# Reading the interface between a minibinder and a bacterial histidine kinase

The target, from a bacterial histidine kinase: MLKDLVGDDGRVGRKIAAIERNIDRASRIARELLHFSREKEAALEPISINQVLTSALNLLQHQQLSSIVHLNLRDVPAVMGIPWKLEEVFVNLLMNSLDACGEGNRIEVTTSCAGNRVVVVIADTGHGIDQEQLGKVFDPFFTTREIGKGTGLGLSVCHNIVKQHGGDIELKSSKEKGTQVTVSFPEVADEN

The starting minibinder, 63 residues long: LNIENLKKMEFDGYRLYMEDADGDEETIDLSDMDEDSEIYKKLRRLMFFIFRLFQRLMAERAQ

Structure prediction before any mutation:
Amino acid sequence: MLKDLVGDDGRVGRKIAAIERNIDRASRIARELLHFSREKEAALEPISINQVLTSALNLLQHQQLSSIVHLNLRDVPAVMGIPWKLEEVFVNLLMNSLDACGEGNRIEVTTSCAGNRVVVVIADTGHGIDQEQLGKVFDPFFTTREIGKGTGLGLSVCHNIVKQHGGDIELKSSKEKGTQVTVSFPEVADEN
Amino acid sequence: LNIENLKKMEFDGYRLYMEDADGDEETIDLSDMDEDSEIYKKLRRLMFFIFRLFQRLMAERAQ
Repeated sequence: MLKDLVGDDGRVGRKIAAIERNIDRASRIARELLHFSREKEAALEPISINQVLTSALNLLQHQQLSSIVHLNLRDVPAVMGIPWKLEEVFVNLLMNSLDACGEGNRIEVTTSCAGNRVVVVIADTGHGIDQEQLGKVFDPFFTTREIGKGTGLGLSVCHNIVKQHGGDIELKSSKEKGTQVTVSFPEVADEN
Repeated sequence: LNIENLKKMEFDGYRLYMEDADGDEETIDLSDMDEDSEIYKKLRRLMFFIFRLFQRLMAERAQ
């Protein structure tokens, strides 16, 4: 896969430049739209992470979704958040896993409570992420050029939204062994 | 193209079209890229994310 992208000619250099321009334009647009969204929405509300995950799955409408995705959603407390933003996080993470998976691979989605946090784990058995790229996908000073190699664009946006919600996002991956993304949020102190 | 004043956005899976309130237009088009590349797939997904985000913003403004 990466070997095909790197090529060996000046033609590869011109194709990379065109791809970088498109990624830069798309990334700028996404950041600006997200910025306006953030300023407009000041109110957080108690939400069910399980309901948001279910809504995200319904939006994907992937033909093989039910055969690839396996759910283990436990009863968890509410999280203070903006429902549609968290929905977009989960849509993005699930699409990343679906894109990494081929025939015979699977995705497992788990929710649980650990201490005072609601924890979501999305784990796939897909092709994984190169260790060199893995260290850079969440770096706030990471250039759009490096993010623009594909993997980091959706994760950078997810990182911003998760942090806006007081949460944390962590990624574990190795090439050919799959990817695990762990997202956690503070639970609401009330009994729901 | 002024992102703050976007009034219209269309996405057909390969082309993301945008128009602002002043009538300025911009399009991101994937037709020249290798459909099997991981970069193509990820850029297409970023464009889909942009489209959904815009739809959410317009729905909120209508309220």

The binder lays its helix along the target helix running from I19 to F36, reaching across to a second surface that includes W84, E88, M95 and D99. Binder strands and loops cover the flank. All structures and changes in binding here are computed predictions, not measurements.

Mutations always belong to the binder. Each candidate is compared with the template, the best design so far.

## Around the target's I19–F36 helix

Q: Binder helix residue L43 rests against target N22 and I23. What does L43K do?

A: It brings a large predicted loss, with no reliable placement on the target. Lysine probably puts a charge where I23 favors a nonpolar partner.

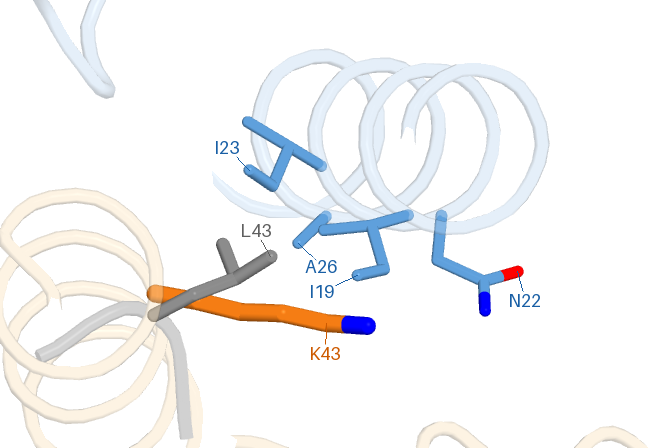
L43K near target I19, N22, I23 and A26, with the old side chain gray, the new one orange and target residues blue. Here and below, any dashes link polar atoms that lie close in one sampled model; only those that persist from model to model count as bonds in the text.

Q: Further along the helix, I50 meets target A26, I29 and A30. How does I50L fare?

A: The candidate is a poorer predicted binder, and its docking is uncertain. Leucine is as large as isoleucine but branches differently, so shape seems to matter here.

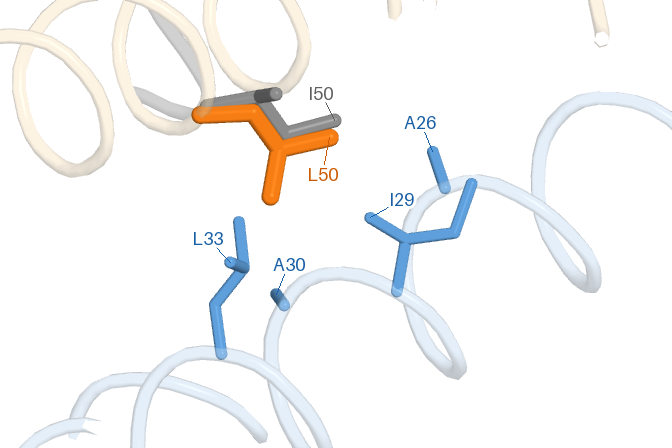
I50L near target A26, I29, A30 and L33.

Q: M9, on the binder's first strand, makes no consistent target contact. What follows from M9F?

A: A predicted loss, without a dependable pose. The contacts do not explain it, though a rigid ring might disturb the binder's own packing.

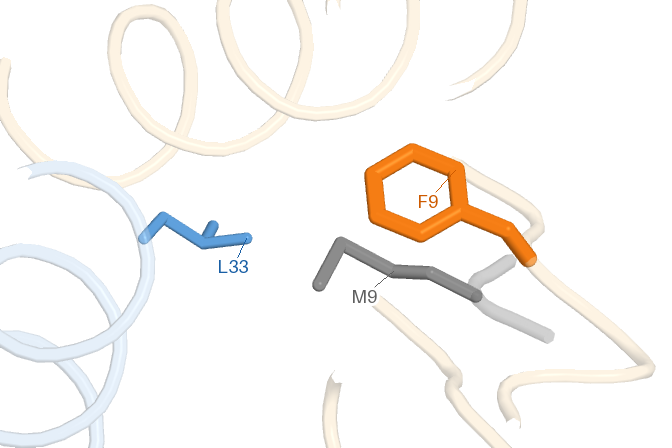
M9F beside target L33.

Q: What about I50F, which offers a ring to the same target A26, I29 and A30?

A: This is a much poorer predicted binder, with no convincing fit. Both replacements are hydrophobic, suggesting that the spot favors isoleucine's shape and tolerates extra bulk even less than altered branching.

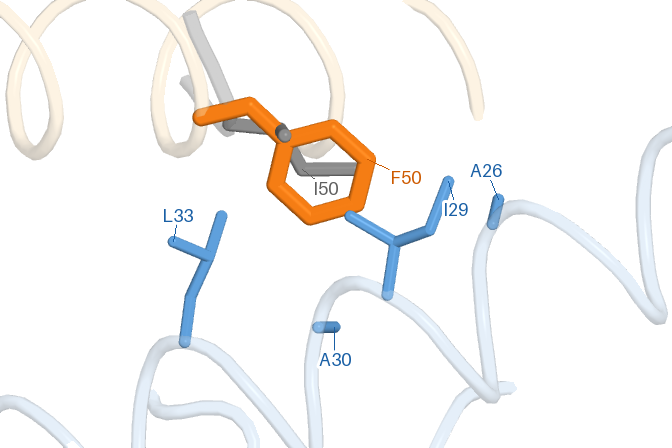
I50F near target A26, I29, A30 and L33.

Q: E26, on the binder's third strand, lies against target R25 and forms a salt bridge with it. How does E26A compare?

A: It gives a predicted loss and an unresolved binding mode. Alanine has neither the charge nor the reach to pair with arginine, which is the likely cost.

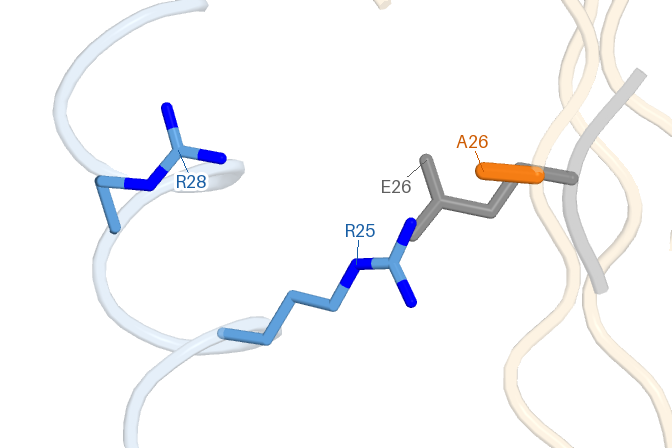
E26A with target R25 and R28.

## The second surface and the flanks

Q: Binder helix residue R52 touches target L59 and forms salt bridges with E87 and E88. What happens with R52M?

A: The candidate is a better predicted binder and becomes the template. M52 packs against target L59, E87 and E88, and the pose shifts. Binder R44 gains a salt bridge to target D99, and new hydrogen bonds reach Q63 and the M95 backbone, while contacts with G150, L153 and V157 lapse. Methionine may suit this partly nonpolar spot, or the new pose may supply the benefit.

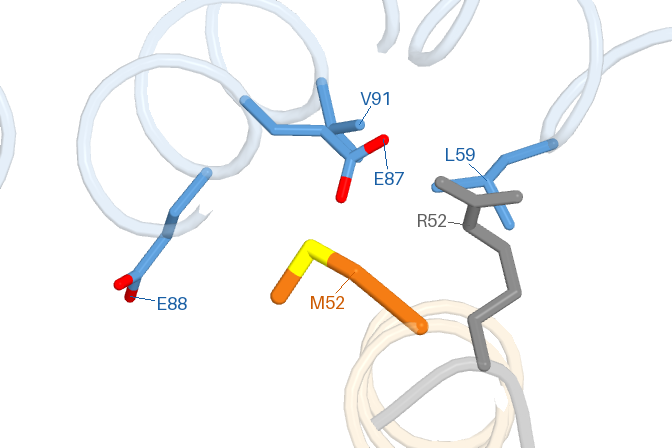
R52M among target L59, E87, E88 and V91.

Q: Binder L43 meets target N22 and I23, while R44 hydrogen-bonds to target Q63, touches M95 and pairs with D99. What do L43F and R44Q do together?

A: The predicted loss is large, and no trustworthy pose emerges. Crowding at position 43 or the missing charge at 44 could be responsible, but the pair cannot be separated.

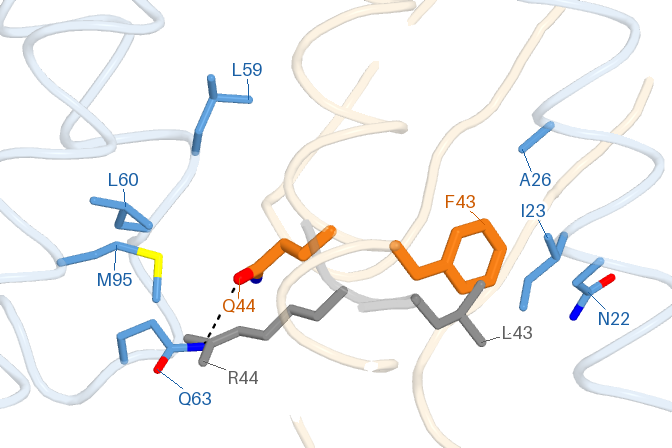
L43F and R44Q with target N22, I23, A26, L59, L60, Q63 and M95.

Q: Binder strand residue I28 covers target N22, R25 and A26, and helix residue L57 grazes target L33. How does I28L with L57K fare?

A: It is a far poorer predicted binder, with uncertain placement. Changed branching may spoil the strand's fit, or lysine may sit badly beside leucine. Neither is tested alone.

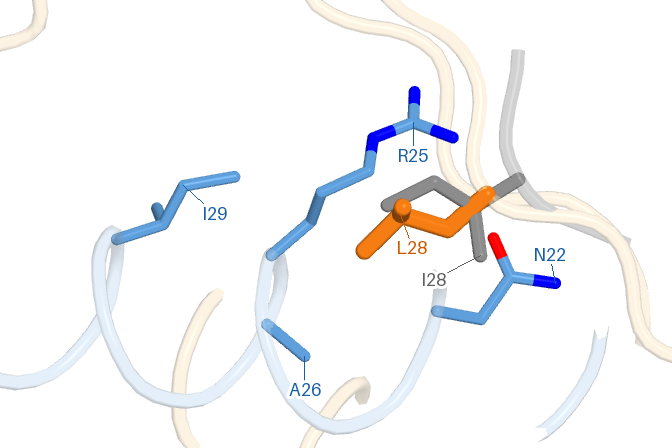
I28L near target N22, R25, A26 and I29.

Q: Binder loop residue M33 leans on target I19. What comes of M33L?

A: A predicted gain, which is carried forward. Binder L33 still meets target I19, perhaps more snugly because leucine is less flexible. Elsewhere, binder M47, M52 and L57 pick up target A26, V91 and F36 respectively, while a hydrogen bond to Q63 and a contact with N22 disappear.

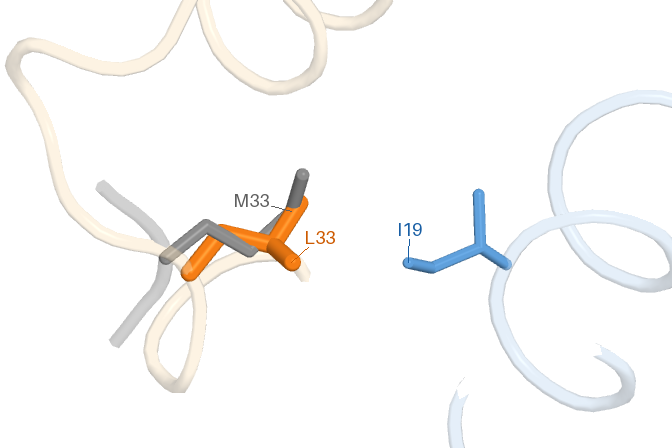
M33L beside target I19.

## Along the binder's helix and nearby residues

Q: Binder loop residue D12 touches target H62, and helix residue F49 lies on target A30 and L34. What do D12R and F49R bring?

A: Together they make a poorer predicted binder. Neither arginine keeps a stable contact, and binder I28 slips off target N22 and R25. A charge facing nonpolar A30 and L34 is a plausible cause, though D12R may contribute.

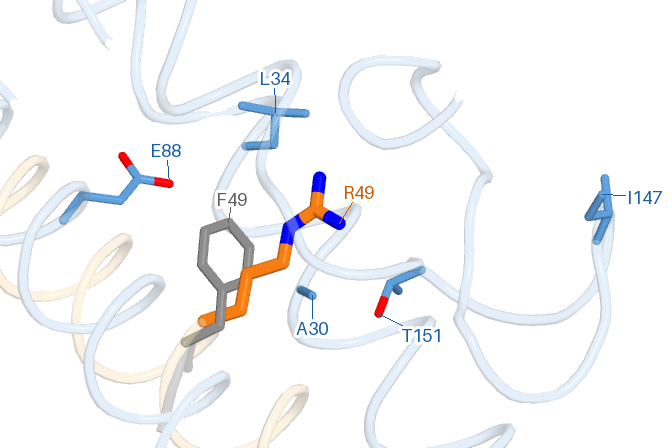
F49R with target A30, L34, E88, I147 and T151.

Q: Binder R56 hydrogen-bonds to target S37 and also lies against E39 and W84. How does R56S do?

A: It produces a large predicted loss and cannot be placed with confidence. Serine can hydrogen-bond, but is probably too short to span this region or cover the tryptophan ring.

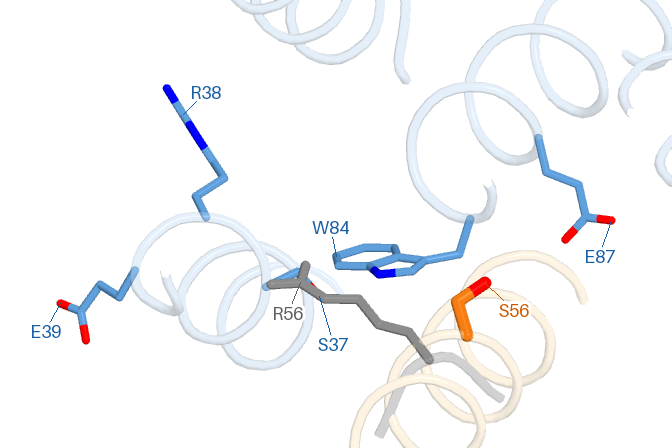
R56S near target S37, R38, E39, W84 and E87.

Q: Binder L57 now contacts target F36. What is the effect of L57V?

A: This better predicted binder takes over as the template. V57 meets target S37, and binder E60 gains a hydrogen bond to the target's R38 backbone, although contacts with I29 and E39 fade. A shorter nonpolar side chain may let the helix end settle closer.

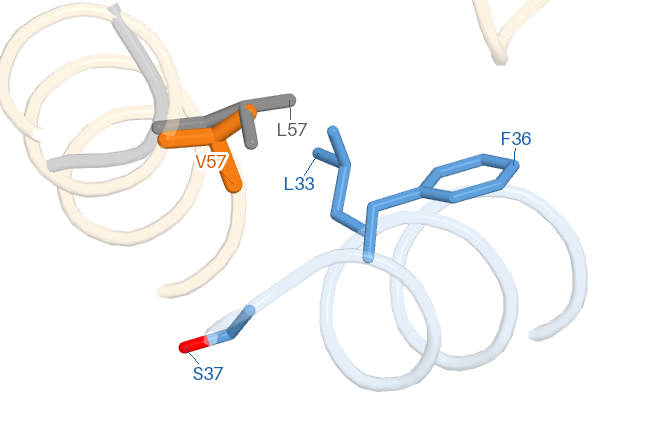
L57V beside target L33, F36 and S37.

Q: On the binder's helix, L46 touches target A26 and I147, and F48 touches target L60, Q63 and M95. What do L46F and F48Y do together?

A: They yield a predicted gain, and both stay in the template. F46 spreads over target A26, S27 and A30, whose small side chains likely leave room for a ring. Y48 keeps L60 and M95 while hydrogen-bonding to Q63, and binder D29 gains a backbone hydrogen bond with target N22. Either mutation, or both, could account for the gain.

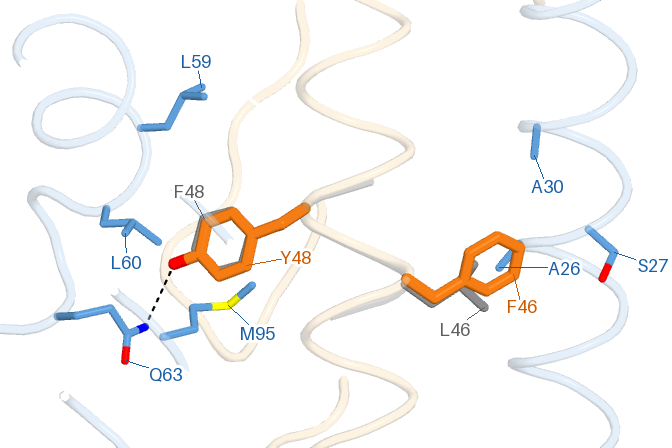
L46F and F48Y with target A26, S27, A30, L59, L60, Q63 and M95.

Q: Binder R44 lies along target M95 and pairs with D99. How does R44Y compare?

A: It is a much poorer predicted binder, lacking a credible pose. Like the earlier glutamine, tyrosine cannot form a salt bridge, so positive charge probably matters here.

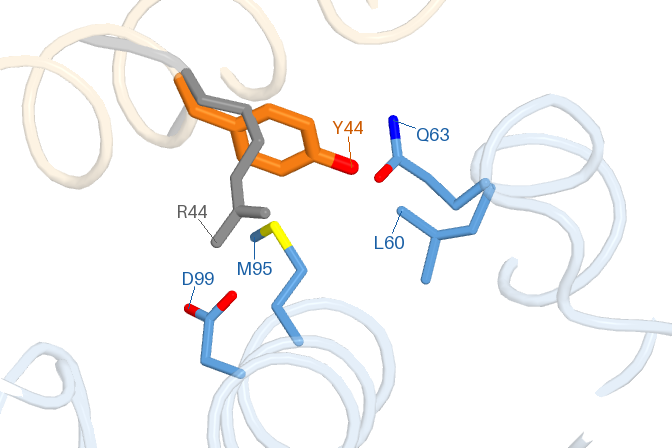
R44Y, with the variant laid onto the template's pose, near target L60, Q63, M95 and D99.

Q: On the binder's helix, E38 brushes target G148 and K149, while E60 touches target R38 and hydrogen-bonds to its backbone. What follows from E38Q with E60P?

A: A large predicted loss. Neither new residue holds a lasting contact, and the binder also loses target H62, L59 and the hydrogen bond to S37. Proline cannot supply glutamate's hydrogen bond and may distort the helix, but E38Q's share is unknown.

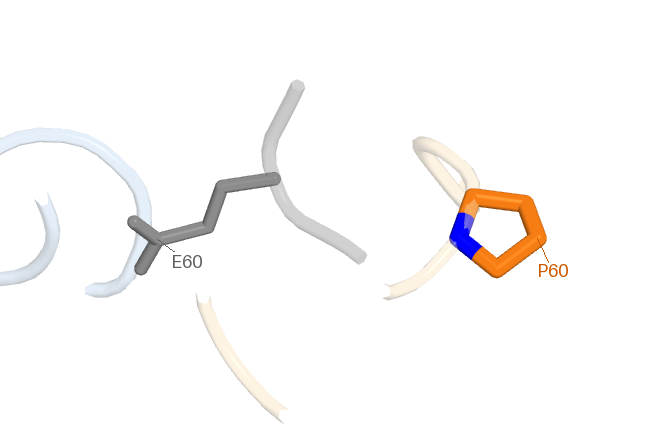
E60P, with the old binder laid onto the new pose and no target residue close enough to draw.

Q: Binder strand residue M9 now just skims target L33. What does M9L do?

A: Predicted binding is essentially unchanged, and the template stands. Leucine skims the same residue. Given the earlier M9F, this position seems to accept an aliphatic side chain more readily than a ring.

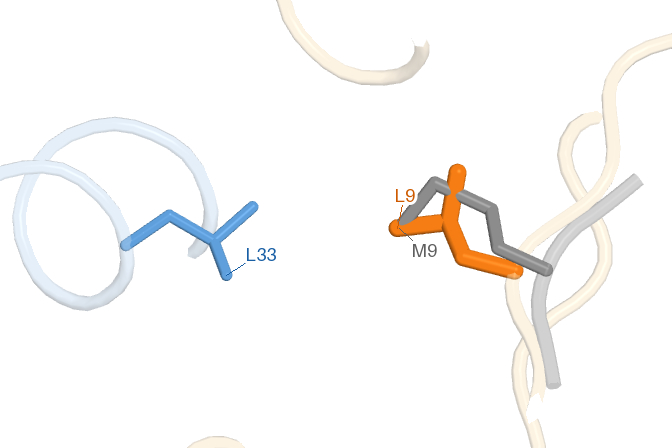
M9L beside target L33.

## What this target wants from a binder

The best design combines R52M, M33L, L57V, L46F and F48Y. It is a far better predicted binder than the start, with a confidently modelled interface.

Its sequence: LNIENLKKMEFDGYRLYMEDADGDEETIDLSDLDEDSEIYKKLRRFMYFIFMLFQRVMAERAQ

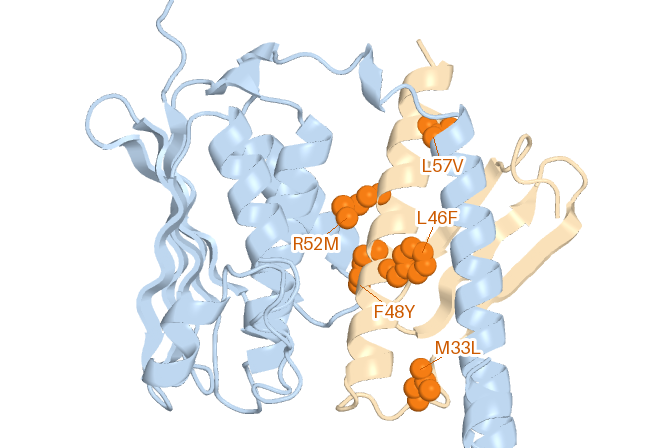
The whole final complex, with the target pale blue, the binder pale orange and side chains that differ from the start as orange spheres.

Along the target's I19–F36 helix, the predictions favor well-fitted nonpolar side chains: leucine at binder positions 33 and 43, isoleucine at 50 and valine at 57. On the second surface they prefer methionine at 52, near target L59 and V91, despite the salt bridges given up. Binder F46 and Y48 are favored as a pair, covering the small residues around target A26 and hydrogen-bonding to Q63.

Around that packing, the predictions favor long, charged side chains: binder E26 facing target R25 and R28, R44 facing D99, and R56 reaching S37 and W84. They disfavor removing these, placing lysine at 43, reshaping 50 or adding a ring at 9. Charge at 49 or 57, leucine at 28, a ring at 43 and proline at 60 also look risky, though each appears only alongside another mutation.